The target is bL17, a protein of the large subunit of the bacterial ribosome.

Target sequence: MPFSKLGRNKSQRRALLRTLMTDLIVQEKIMITESKAKELQKLADKMVTLSKKNTLHTRRQAKRHLFDEKINDDTTVLQKLFKDISSKYLDRQGGYTRVIKTVPRRGDGAPMAIIAFV

Starting nanobody (VHH): EVQLVESGGGVVQPGGSLRLSCAASGFTIGRYYMYWYRQAAGIERELIASIVRGVVLEYADSVKGRFTISRDNSENTMYLQMNSLRAEDTGLYYCVKSKRYYPGGLPPEDAAHWGQGTLVTVSS

Predicted structure:
């Protein structure tokens, strides 16, 4: 049997969530499959919680879960998380994103959702 | 001027292999969503595989375990290794670049760049 029928291993799944987390930080609202959105929501809660503490340790922890690319000349993904996104949720404990089910994807009918920061 | 040039298509017997290449110019391939789409005669284009930041996002169920998407940043080139080819794999294969993720749907015309396609014919 080809290995593709076994699904993703842990490393591949971690890499997938890392790139989706990057896109969520940059765009603040993305459309993906519902199952990926539910998984990403758990990671996003962890990331915002880390960003609120704003220490060298929490920055290193958060960096493991994103690609720290430049968004513009002055701001990286990590900086946006720790400066901009975290500031909106200083008085909130959890629930930093919402997942809204949308229409199924054409072709295979996959359940789709929008995940966005609240 | 973004350009995507596919190559490596041809005629192959069932069970055979081909390696498609997509040479990119005008941008650095590693930071964009890159896709292979396939169009068989009389059928809408379908997503075969996608990759971004070295991370494979999807394979179509029909090609899982037989096709492998990859890239070479030093050559600014994306590849599709196609093994165990079947007659239903016949079609025109397109390389696509986009800034955003479009899972299973066609990217909007102004948000994507398409190559010219390379023809794969699997003939018994």

The site on the target combines a helical face (Ala15, Leu16, Thr19, Leu20, Thr22, Asp23, Val26), nearby Lys36, strand residues including Met31 and Met112, and charged loops bearing Arg8, Glu69, Arg105 and Arg106. Numbering is sequential along each chain and follows no antibody scheme. All structures and outcomes come from computing and comparing models of the complex, and none is measured.

## Round 1: position 53

Changing Arg53 to Trp in CDR2 lowers predicted affinity. The arginine forms salt bridges with target Asp23 and Glu69, hydrogen-bonds to Thr19 and lies against Thr22 and Phe67. The variant cannot be placed reliably, perhaps because a neutral ring cannot pair with those acids. The starting sequence remains the working design.

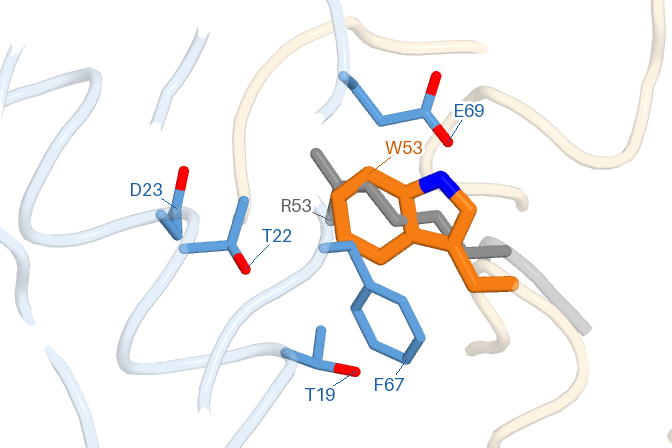
Arg53 to Trp near target Thr19, Asp23 and Glu69, with the old side chain gray, the new one orange and target residues blue. Only one of the repeated predictions is pictured each time, with dashes for its possible hydrogen bonds; the text counts only contacts that most of the models share.

## Round 2: positions 57 and 103

Leu57 to Met in CDR2 and Pro103 to Gly in CDR3 are together computed to be favorable, and both are kept. Where leucine only grazes the target, Met57 rests on Leu16, Thr19 and Leu20 and makes a backbone hydrogen bond to Lys36. Its flexible chain may fit this largely nonpolar patch better. Gly103 trades proline's contact with target Met112 for a backbone hydrogen bond to Arg105. Either substitution could drive the gain, which comes despite binder Arg53 losing its bonds to target Thr19 and Asp23.

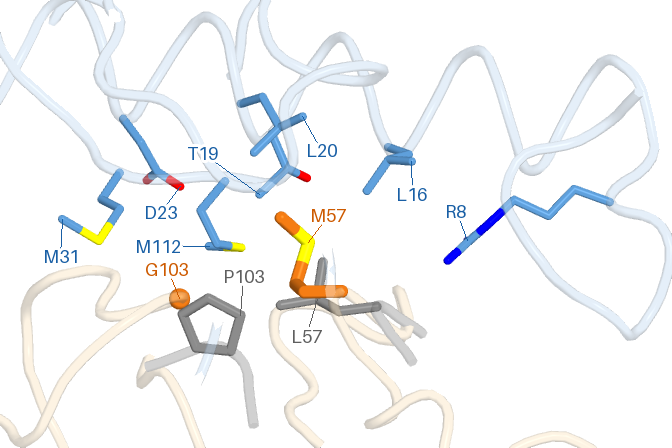
Leu57 to Met and Pro103 to Gly, with target Leu16, Thr19, Leu20 and Met112.

## Round 3: positions 58 and 104

With Glu58 to Arg and Gly104 to Met, predicted affinity is far lower. Binder Glu58 pairs with target Lys36 and Arg105, while Gly104 skims target Met31 and Met112. No dependable pose emerges. Charge repulsion at 58 is a likely cause, though added bulk at 104 may contribute.

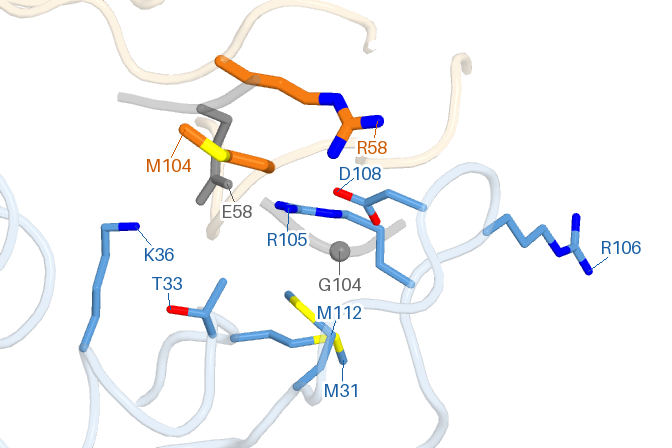
Glu58 to Arg and Gly104 to Met, with target Met31, Lys36, Arg105 and Met112.

## Round 4: position 52

Val52 to Leu is predicted to be deleterious. The valine makes only glancing contact with target Thr19, and the variant's placement is uncertain. So slight a contact does not explain the loss.

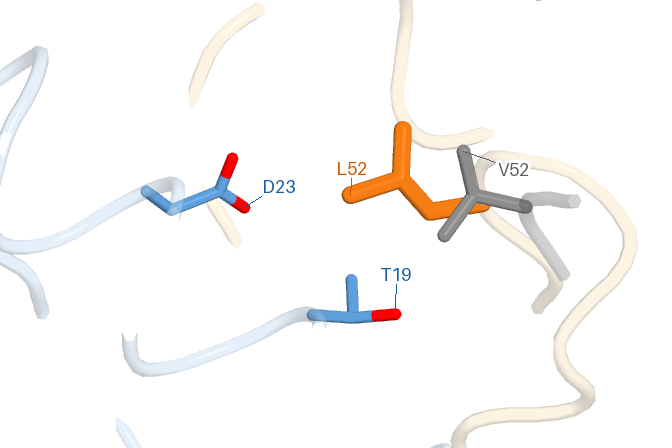
Val52 to Leu beside target Thr19 and Asp23.

## Round 5: position 55

Val55 to Phe is computed to be unfavorable. Valine sits against Ala15 and Leu16 of the target helix. The phenylalanine variant finds no clear binding position, which may mean there is too little room for a ring.

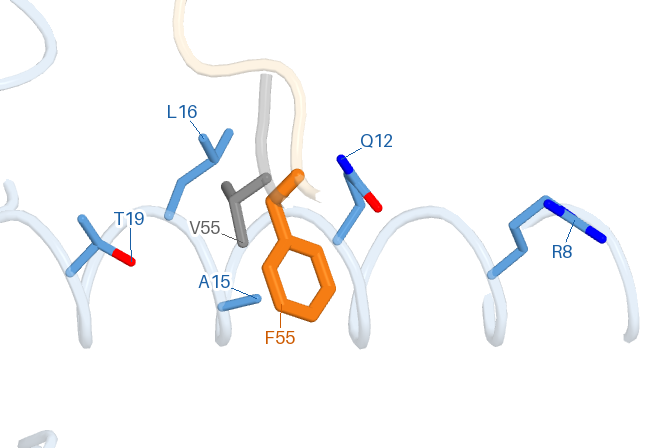
Val55 to Phe, with target Ala15, Leu16 and Thr19.

## Round 6: positions 52 and 105

Predicted affinity is higher with Val52 to Ile and Gly105 to Tyr, and both enter the working design. Ile52, like valine, just brushes target Thr19. Binder Gly105 has no lasting contact, whereas Tyr105 lies against target Arg105 and Met112 and forms a backbone-to-backbone hydrogen bond with Met31. The pose shifts, letting binder Arg100 pair with target Glu69 and binder Tyr101 reach target Thr22. A ring suits the long methionine and arginine side chains, but neither substitution is tested alone.

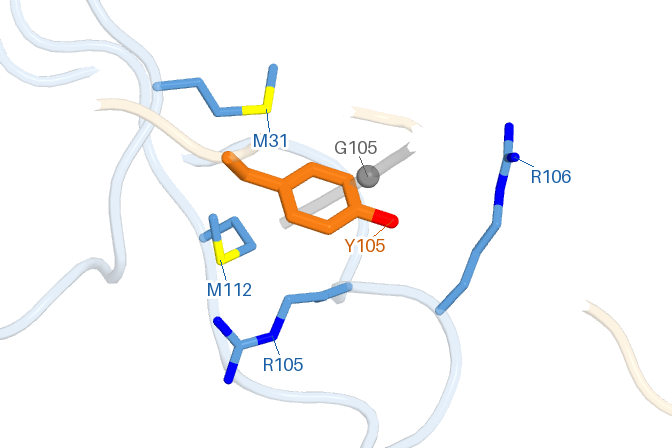
Gly105 to Tyr near target Met31, Arg105 and Met112, with the old binder laid onto the new pose.

## Round 7: positions 31 and 106

Arg31 to Gly with Leu106 to Pro is predicted to be deleterious. Neither binder position holds a steady contact before or after, so the effect is probably indirect, perhaps through loop shape. As the pose shifts, binder Tyr101 leaves target Thr22 and Val26 for Ile32, and binder Glu58 loses its packing against target Arg105.

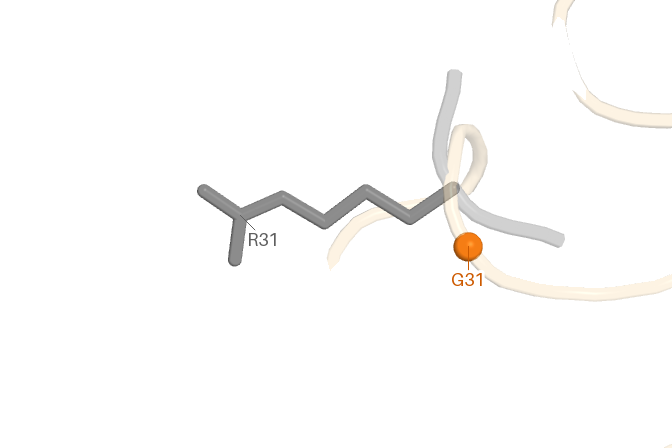
Arg31 to Gly, with no target residue close enough to draw.

## Round 8: positions 33 and 52

Combining Tyr33 to Ile with Ile52 to Leu sharply lowers predicted affinity. Tyr33, in CDR1, leans on target Asp23 and hydrogen-bonds to it, while Ile52 grazes target Thr19. The variant has no trustworthy pose. Losing the hydroxyl may matter, but leucine at 52 is already unfavorable alone in round 4.

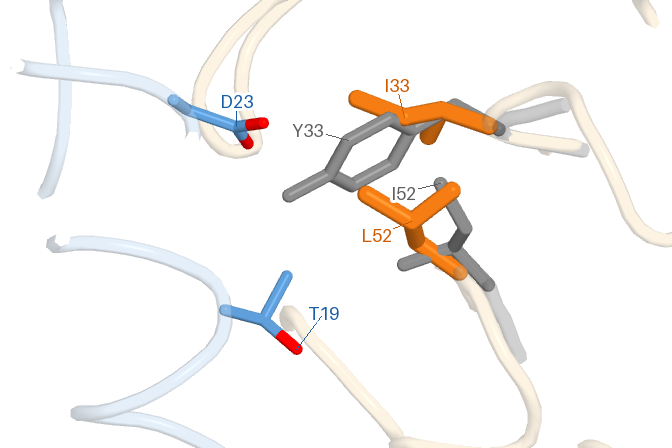
Tyr33 to Ile and Ile52 to Leu, with target Thr19 and Asp23.

## Round 9: positions 58 and 109

Glu58 to Gln plus Glu109 to Tyr is computed to be strongly unfavorable. In the working design, Glu58 forms salt bridges with target Lys36 and Arg105, and Glu109 with target Arg106. The new complex is poorly defined, plausibly because neutral side chains cannot complement this basic patch.

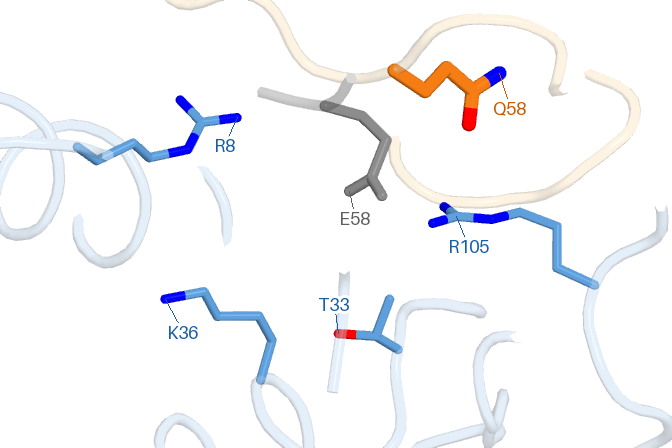
Glu58 to Gln, with target Arg8, Lys36 and Arg105.

## Round 10: positions 56 and 100

Predicted affinity falls steeply with Val56 to Ala and Arg100 to Phe. Val56 makes a backbone hydrogen bond to target Arg8, which alanine could in principle keep. Arg100 makes a salt bridge with target Glu69, which phenylalanine cannot. The lost charge is therefore suspect, but the substitutions come together and give no reliable structure.

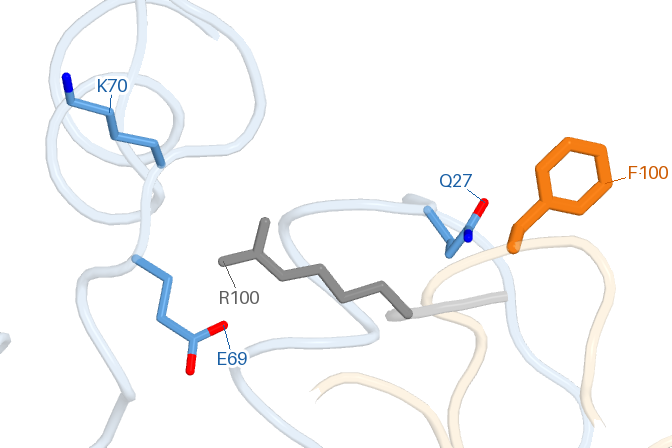
Arg100 to Phe near target Gln27, Glu69 and Lys70, with the variant laid onto the earlier pose.

## Round 11: positions 33 and 101

Tyr33 to Ala and Tyr101 to Asn are jointly computed to be unfavorable. Tyr33 engages target Asp23, and Tyr101 covers target Thr22 and Val26 while hydrogen-bonding to Glu69. Neither replacement keeps a steady contact, presumably for lack of reach. Binder Arg53 regains its salt bridge with target Asp23, but binder Arg100 loses its own with Glu69.

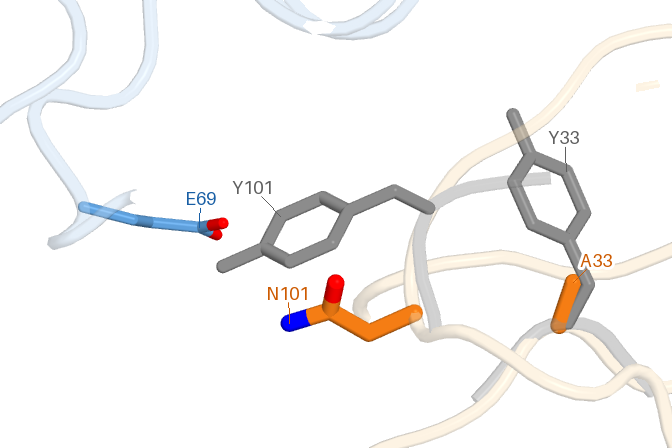
Tyr101 to Asn and Tyr33 to Ala with target Glu69, the old binder laid onto the new pose.

## Round 12: positions 53 and 57

Arg53 to Leu with Met57 to Asp is predicted to be highly deleterious. Arg53 touches target Phe67 and pairs with Glu69, while Met57 covers target Leu16, Thr19 and Leu20. The variant cannot be positioned with confidence. Both substitutions look mismatched, since one removes a charge beside an acid and the other brings a charge to the leucines.

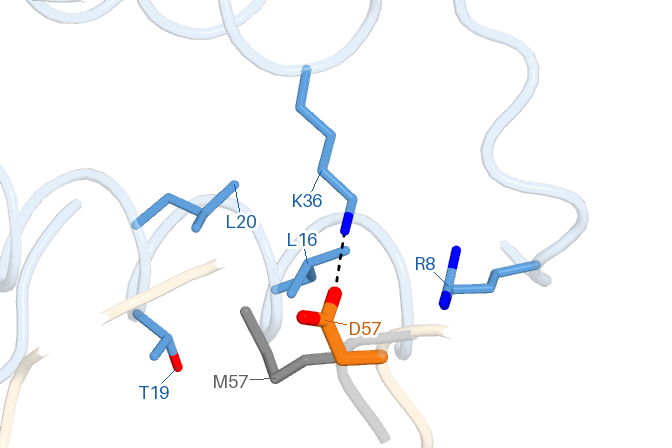
Met57 to Asp, with target Leu16, Thr19 and Leu20.

## Round 13: positions 55 and 58

Val55 to Tyr and Glu58 to Gln give much lower predicted affinity. Val55 rests on target Ala15, and Glu58 pairs with target Lys36 and Arg105. No convincing pose results. A ring at 55, as in round 5, and the missing charge at 58 could each contribute.

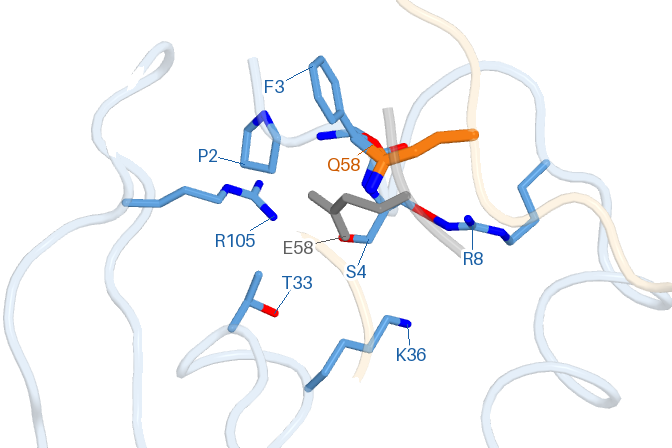
Glu58 to Gln among target Arg8, Thr33, Lys36 and Arg105.

## Round 14: position 98

Ser98 to Gly in CDR3 is predicted to be beneficial and joins the working design. Neither residue steadily touches the target, and binder Arg53 loses its contact with target Phe67, so the contacts do not explain the gain. Glycine may let the loop settle more easily.

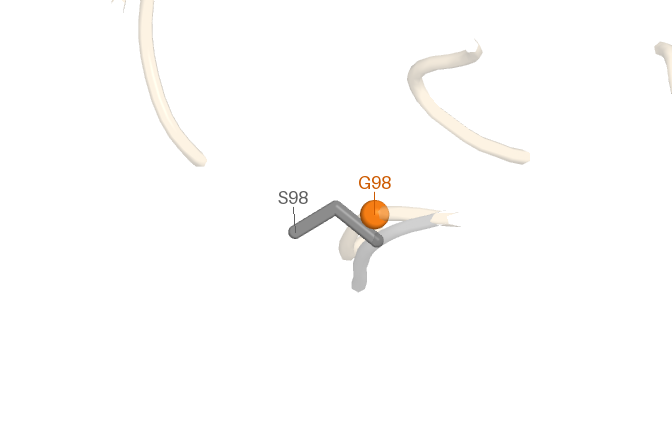
Ser98 to Gly, with no target residue near enough to show.

## Round 15: positions 58 and 105

The pairing of Glu58 to Gln with Tyr105 to Thr is computed to be very unfavorable. Glu58 forms salt bridges with target Lys36 and Arg105, and binder Tyr105 spans target Met31, Arg105 and Met112. The variant's pose is unresolved, possibly because both the charge and the ring beside Arg105 are gone.

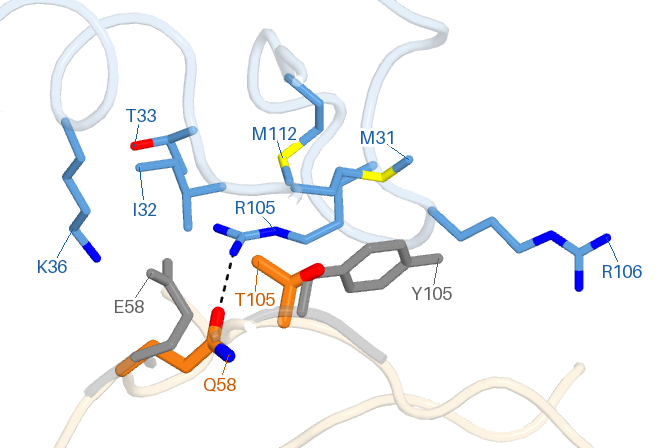
Tyr105 to Thr and Glu58 to Gln, with target Met31, Lys36, Arg105 and Met112.

## The final design

The best design is the one from round 14, with predicted affinity far higher than at the start. It carries Val52 to Ile, Leu57 to Met, Ser98 to Gly, Pro103 to Gly and Gly105 to Tyr, and its interface is modelled with confidence.

Final sequence: EVQLVESGGGVVQPGGSLRLSCAASGFTIGRYYMYWYRQAAGIERELIASIIRGVVMEYADSVKGRFTISRDNSENTMYLQMNSLRAEDTGLYYCVKGKRYYGGYLPPEDAAHWGQGTLVTVSS

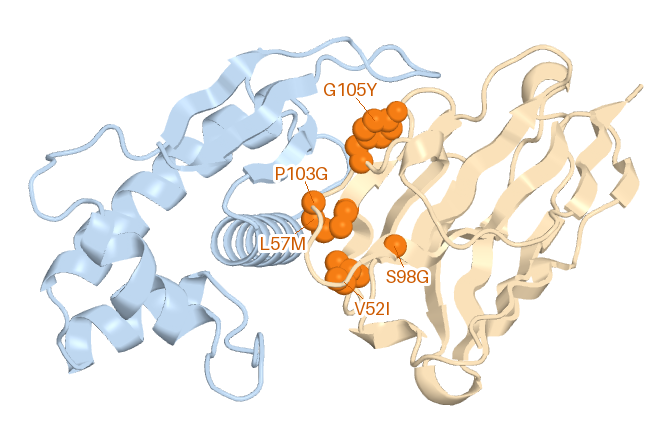
The final complex, with the target pale blue, the binder pale orange and side chains that differ from the start as orange spheres.

## What the target wants

The predictions favor matching charge on both the basic and acidic parts of the site. Binder Glu58 meets target Lys36 and Arg105, binder Glu44 and Glu109 meet target Arg106, and binder Arg53 and Arg100 meet target Glu69. Every variant lacking Glu58 has far lower predicted affinity, although each also carries another substitution.

Along the target helix, they favor a flexible nonpolar Met57 over Leu16, Thr19 and Leu20, a compact Val55 at Ala15, and tyrosines at 33 and 101 that both pack and hydrogen-bond. They also favor an aromatic residue at binder position 105, against target Met31 and Met112, and glycines at binder positions 98 and 103. Among the retained substitutions, only Gly98 is tested alone.

The predictions argue against leucine at 52, rings at 55 and tryptophan at 53. Less directly, the paired substitutions argue against putting a charge at 57, shrinking the interface tyrosines or neutralizing the binder's salt-bridging residues.